Fitting a small binder to an SRPBCC family protein

How can a small protein settle against a surface that is both oily and acidic? The site on this bacterial SRPBCC family protein mixes aromatic rings and methionines with exposed carboxylates. A binder must cover the nonpolar parts without leaving polar groups buried and unpartnered.

The target sequence is: MRQPTGKVEKTSTGADLVIERRFKGTLEEVWESVTNSESTARWIGPWRGEPGVGKTVVLTMSFEDGAPDDEMRIEACDPPHHLAVRSFGQYAVFLEVTLKEVAAGEVLMHFVHHVDQPEMVGDYGAGWEYYLDRLVASRDDSPMPTFDEYYPGQKAYFTNQLE

The starting binder, 91 residues long, is: NKKDDDDDGGSDGDWKLYVYVEKAKHKGEGEEAADRLIKRLEKYEDNPEAKRMLERLREYKEKLKNGEIKSDDDELVDFLYDAIELLRKLR

Backbone model:
């Protein structure tokens, strides 16, 4: 059983879902794992299109049923430290990733999902714990986690933080 | 870049479908959620369990269209989750 780590912080417009992970490597190596399409293909899916602040790329969710495409607008990009992306429609999300070197060869990722509908924090939290662990596993060829280790079992951990 | 969102790497996860069903419950979009699951399961309609599931999804979709049930109906939501579980087994 995987233990959830994320925090939920109520905001005026919803809730912030915050998850942190630690990585071995340089800032540039971790940034590549998060932003390079061949790298993201290993844990979430490849993307295509011209990147740049204010531009939209298409992420193919290759591990989800039907491999759906999501359009992602890049809201901020400051390599190798900060990426913010937003999607619209039925799977609309607003996500931020911040990387900082906390020791030689050790990088802390601060991941934030700005959630508009606070009742969804449990579903989003369990899923991001899963996918961020997939990111960790993709870097060192560790066995991938299974989704059932996180969902639905971790939902209450996140929703209880709103009380 | 929607990194850290849904991924299956040959995995058993269908997180995006679960999120979609839960959002549909809260937004009154149950008919669209049923339609999406119907489209996914139609690829497997030679399987008897999938065929029965499809028939029931179409019945729920009609009830939603007619106003006989709402998108947050507990029996509907439980059934939509069962449909996702079946889809995971068949893929």

All structures and binding outcomes here come from a model, and none has been measured. Each round makes substitutions in the incumbent, the best design so far, and is compared with it.

What happens when tryptophan 15, in the binder's first helix, goes to phenylalanine? Result: the variant underperforms in silico and is set aside. Trp15 lies against the target's Tyr124, Gly127, Trp128, Tyr131 and Phe147 and hydrogen bonds to the backbone of Asp123. Phenylalanine keeps those nonpolar neighbours in a shifted pose but has no ring NH, and the lost bond plausibly explains the cost.

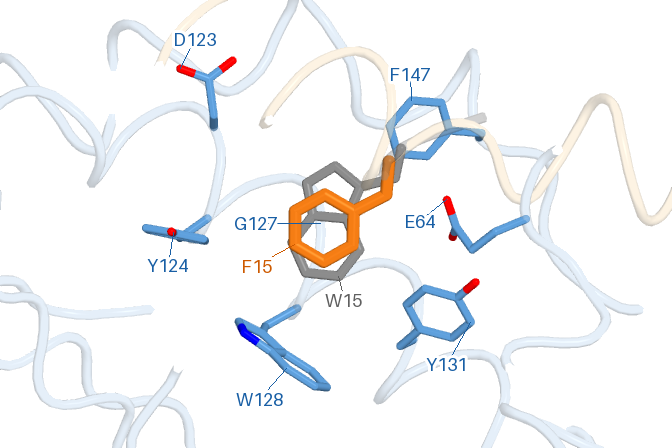
Tryptophan 15 to phenylalanine near the target's Asp123, Tyr124 and Trp128, with the old side chain gray, the new one orange and target residues blue. These views use one predicted model apiece and draw its polar contacts as dashes; the text follows the consensus of the predictions, so the two can differ.

And if the change is tryptophan 15 to histidine? Result: predicted affinity is far lower, and the incumbent stays. The model cannot place this variant reliably. Histidine can donate a hydrogen bond, but its small polar ring probably covers too little of the aromatic pocket.

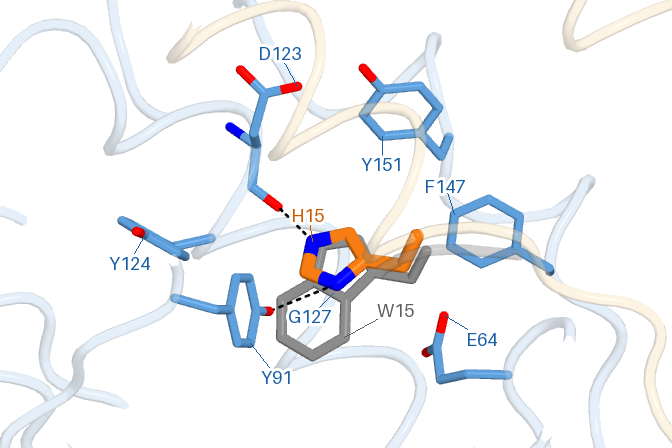
Tryptophan 15 to histidine, with the target's Asp123, Tyr124 and Phe147.

What about aspartate 7 to glutamate with aspartate 12 to glutamine, both in the binder's opening loop? Result: the score is about level, so neither is kept. The pose moves, but position 7 has no lasting contact either way. Asp12 only grazes the target's Phe147, and glutamine merely brushes that ring and Phe63.

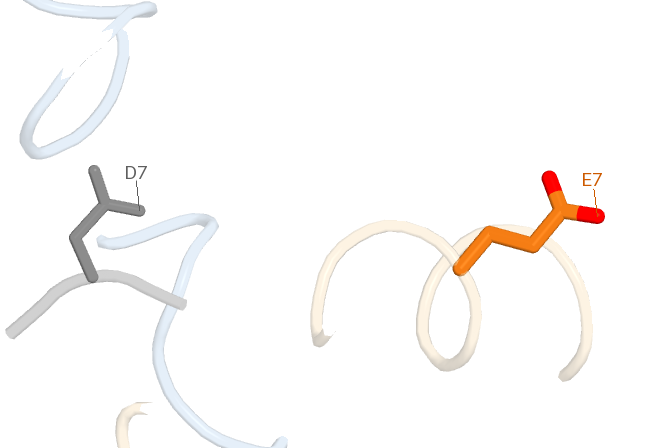
Aspartate 7 to glutamate, with the old binder overlaid on the new pose and no target residue near enough to draw.

How does that loop take lysine 2 to aspartate with aspartate 12 to phenylalanine? Result: predicted binding is essentially unchanged, and the incumbent stands. Position 2 stays free of steady contact. In a shifted pose, Phe12 leaves the edge of the target's Phe147 to rest against Phe63, a new contact that brings no evident gain.

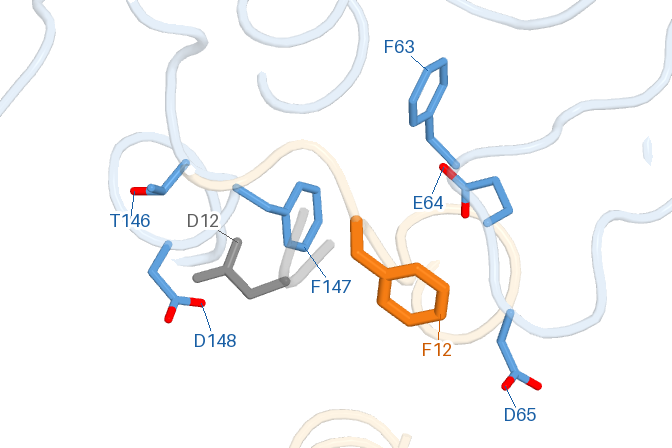
Aspartate 12 to phenylalanine, with the target's Phe63, Glu64, Asp65 and Phe147.

What follows from aspartate 12 to asparagine with tryptophan 15 to arginine? Result: the pair is far inferior by the score and is dropped. No dependable pose emerges. Since the binder has tolerated other changes at position 12, the likelier cause is a flexible, charged arginine replacing the indole among the target's aromatic rings.

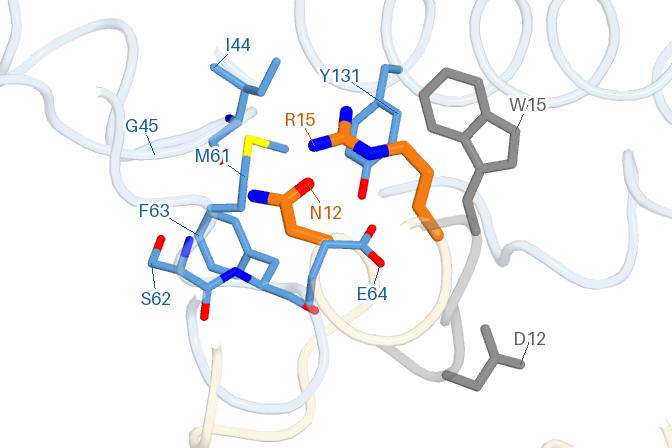
Tryptophan 15 to arginine and aspartate 12 to asparagine, overlaid on the earlier pose near the target's Phe63, Glu64 and Tyr131.

What of tyrosine 18 to alanine in the first helix, with arginine 88 to serine in the fourth? Result: these are predicted to weaken binding greatly and are discarded. Tyr18 lies on the target's Phe147 and Tyr151, while Arg88 forms a salt bridge with Asp148. The short replacements probably reach neither patch, but the pose is uncertain and the blame cannot be divided.

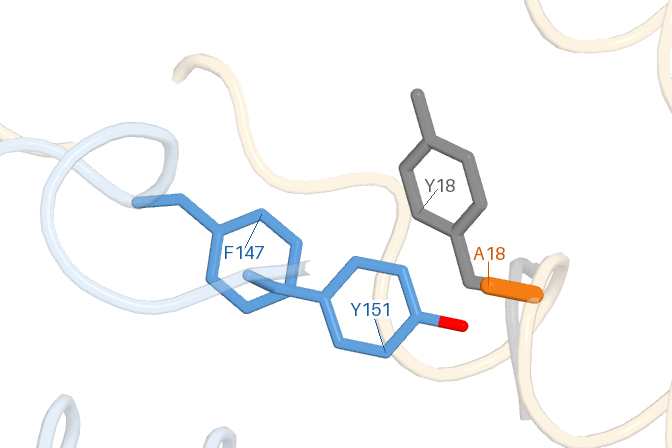
Tyrosine 18 to alanine, with the target's Phe147 and Tyr151.

What comes of aspartate 8 to asparagine in the opening loop, with arginine 40 to leucine in the second helix? Result: the variant roughly ties in silico and is not adopted. Position 8 has no persistent partner before or after. Leu40 gives up the salt bridge to the target's Asp65 and scarcely reaches it, and the binder's Leu17 also loses touch with Asp65 as the pose shifts. That bridge appears dispensable here.

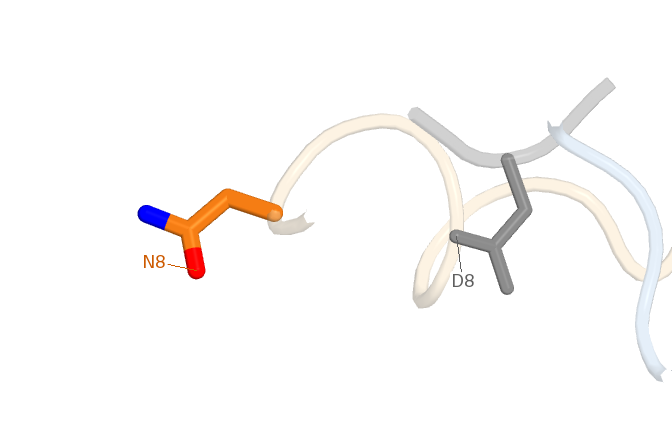
Aspartate 8 to asparagine, with the old binder overlaid on the new pose and no target residue within drawing range.

How do aspartate 6 to serine in the loop and lysine 16 to arginine in the first helix fare? Result: predicted affinity is about the same, leaving the incumbent in place. Position 6 remains unengaged. Arg16 keeps lysine's contacts with the target's Glu64, Pro68 and Tyr91 and its salt bridge to Asp70. In the altered pose it also reaches Met61 and gains a backbone hydrogen bond with Tyr91, while the binder's Ser11 meets Phe63. These additions leave no clear mark on the outcome.

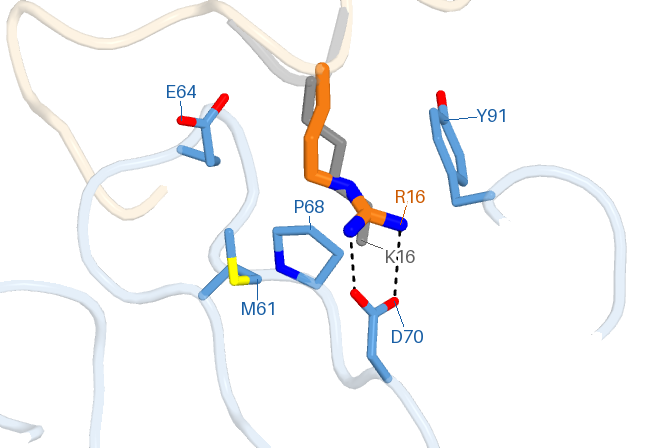
Lysine 16 to arginine, with the target's Met61, Glu64, Pro68, Asp70 and Tyr91.

What does tyrosine 20 to leucine do in the first helix? Result: it outperforms in silico and becomes the incumbent. Tyr20 leans on the target's Tyr91, whereas leucine lies against Gln90, and the binder repositions. The smaller side chain may let the helix sit more comfortably along this target loop.

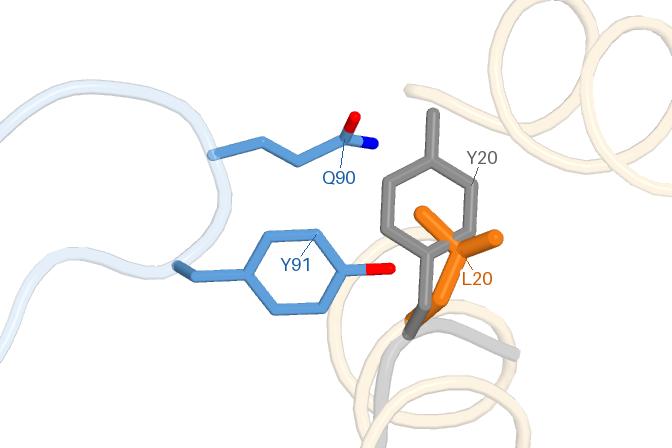
Tyrosine 20 to leucine, with the target's Gln90 and Tyr91.

What if that helix now takes leucine 20 to phenylalanine and glutamate 22 to tyrosine? Result: the variant underperforms by a wide margin in silico, so Leu20 and Glu22 stay. Leu20 touches the target's Gln90, and Glu22 lies against Met120 and Asp123, but the variant has no trustworthy pose. Two added rings may crowd the interface. Tyrosine at position 20 did allow a pose, so a ring there seems an incomplete explanation.

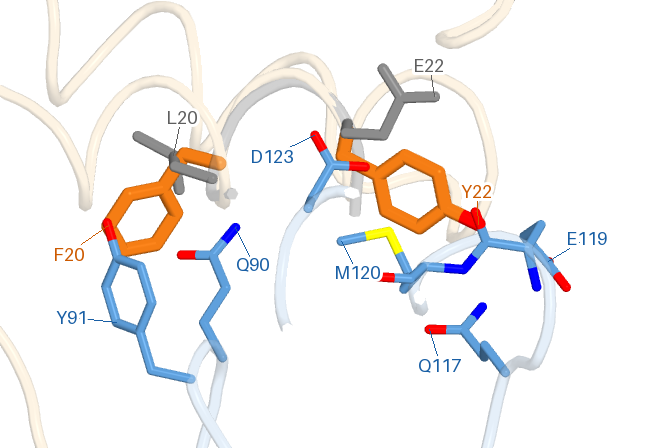
Glutamate 22 to tyrosine and leucine 20 to phenylalanine, overlaid on the earlier pose near the target's Gln90, Tyr91, Met120 and Asp123.

Does glutamate 29 to glutamine, in the second helix, change anything? Result: the score hardly moves, and the substitution is left behind. A faint contact with the target's Gln90 fades, and the binder's Arg91 no longer lies snugly against Asp65. The charge at this peripheral position seems to matter little.

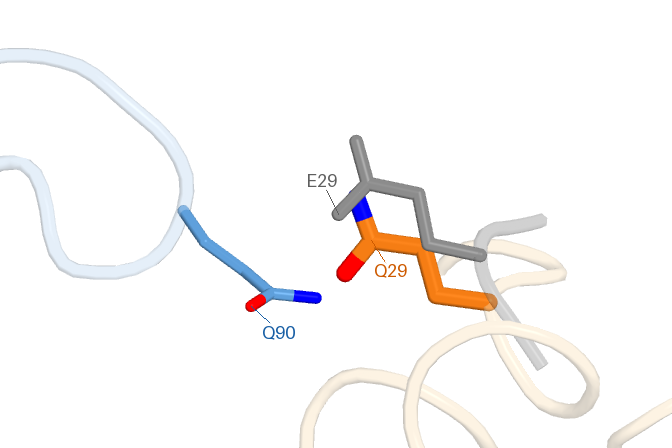
Glutamate 29 to glutamine, with the target's Gln90.

What about glycine 13 to asparagine, just before the first helix, with lysine 16 to leucine? Result: the pair is predicted to strengthen binding and is carried forward. Asn13 retains glycine's backbone hydrogen bonds to the target's Phe63 and Asp65. Its side chain adds bonds to Tyr130 and the Phe63 backbone and nestles among Phe63, Glu64, Tyr130 and Phe147. Leu16 loses Pro68 and the Asp70 salt bridge but still covers Met61, Glu64 and Tyr91. As the pose adjusts, the binder's Trp15 settles against Glu64, and its Asp14 nears the like-charged Asp65. The asparagine's bonds offer an attractive explanation, but neither substitution is tested alone.

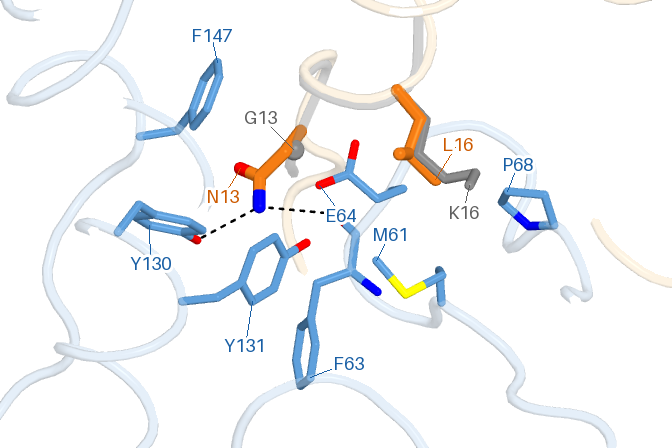
Lysine 16 to leucine and glycine 13 to asparagine, with the target's Met61, Phe63, Glu64, Tyr130 and Phe147.

What happens with leucine 17 to lysine in the first helix and arginine 91 to histidine at the binder's end? Result: predicted affinity is much lower, and both are rejected. Both original residues lie against the target's Asp65. Lys17 gains a salt bridge to it, while His91 trades arginine's salt bridge and close fit for a hydrogen bond. This exchange does not readily explain so large a loss.

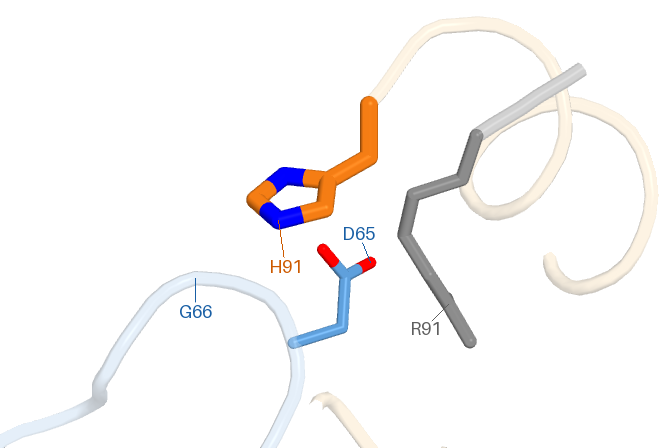
Arginine 91 to histidine, with the target's Asp65 and Gly66.

And histidine 26 to leucine with lysine 27 to asparagine, at the far end of the first helix? Result: the variant is superior by the score and takes over as incumbent. His26 touches the target's Glu119, and leucine extends that contact to Met120, a natural nonpolar partner. Lys27 simply rests on Gln117, whereas asparagine hydrogen bonds to it. Either change, or both, may supply the gain.

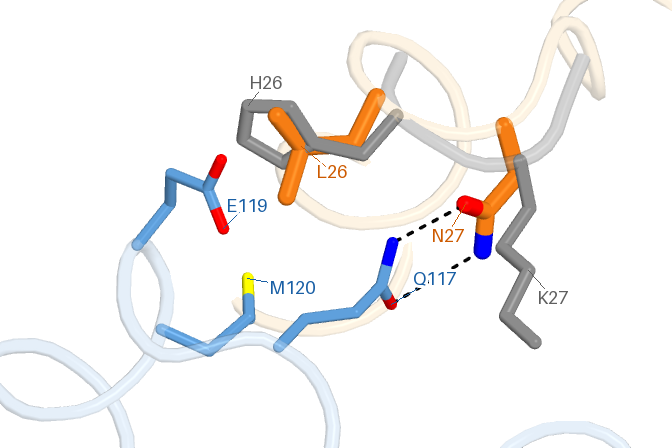
Histidine 26 to leucine and lysine 27 to asparagine, with the target's Gln117, Glu119 and Met120.

What of aspartate 14 to threonine in the opening loop, with aspartate 35 to glutamine in the second helix? Result: the two designs are comparable in silico, and the incumbent remains. Thr14 removes a negative charge beside the target's Asp65 and only skims it and Glu64. Position 35 has no stable contact in either form. The repulsion apparently costs little.

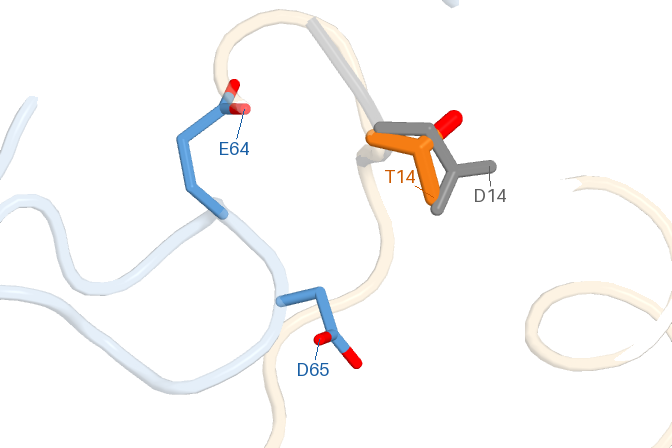
Aspartate 14 to threonine, with the target's Glu64 and Asp65.

How does glutamate 22 to aspartate fare in the first helix? Result: predicted affinity holds about steady, and Glu22 is retained. Aspartate still lies against the target's Met120 and like-charged Asp123, and adds a salt bridge to Lys155. The binder's Val19 picks up Met120, but its Asp12 slips off Asp65 and its Tyr18 off Phe147, so gains and losses may cancel.

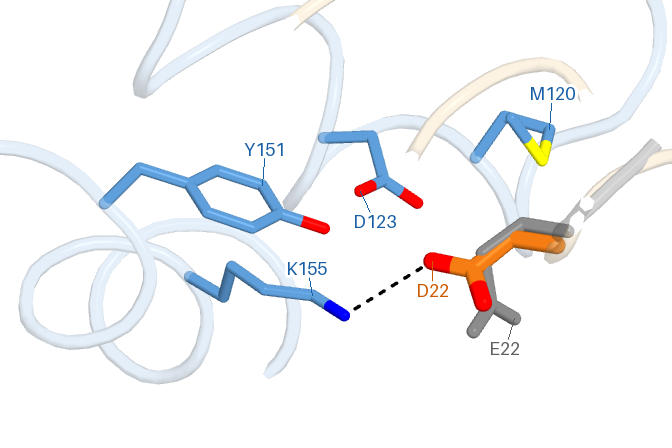
Glutamate 22 to aspartate, with the target's Met120, Asp123, Tyr151 and Lys155.

The best design overall carries Asn13, Leu16, Leu20, Leu26 and Asn27. It far outperforms the start in silico, and its interface is predicted with confidence.

Its sequence is: NKKDDDDDGGSDNDWLLYVLVEKAKLNGEGEEAADRLIKRLEKYEDNPEAKRMLERLREYKEKLKNGEIKSDDDELVDFLYDAIELLRKLR

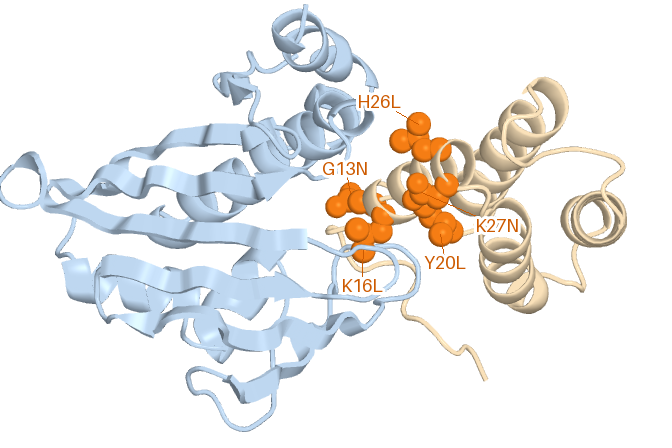
The final complex, with the target pale blue, the binder pale orange and side chains that differ from the start as orange spheres.

So what does this target want? The predictions favor a helix anchored by tryptophan at binder position 15, filling the aromatic pocket and bonding to the target's Asp123 backbone. They favor leucine at 20 against the target's Gln90 and, as pairs, Asn13 with Leu16 around the target's Phe63, Glu64 and Tyr130, and Leu26 with Asn27 beside its Met120 and Gln117. Small amides suit these hydrogen-bonding spots, and leucines suit the nonpolar surfaces nearby.

The predictions also favor keeping the binder's Tyr18 and Arg88 by the target's Phe147, Tyr151 and Asp148, and its Leu17 and Arg91 around Asp65, though each pair is tested only jointly. They argue against smaller rings or a charged side chain at 15, and against rings at 20 and 22 together. The binder's outer loop positions appear indifferent to the changes tried, and an extra salt bridge is no assurance of higher predicted affinity.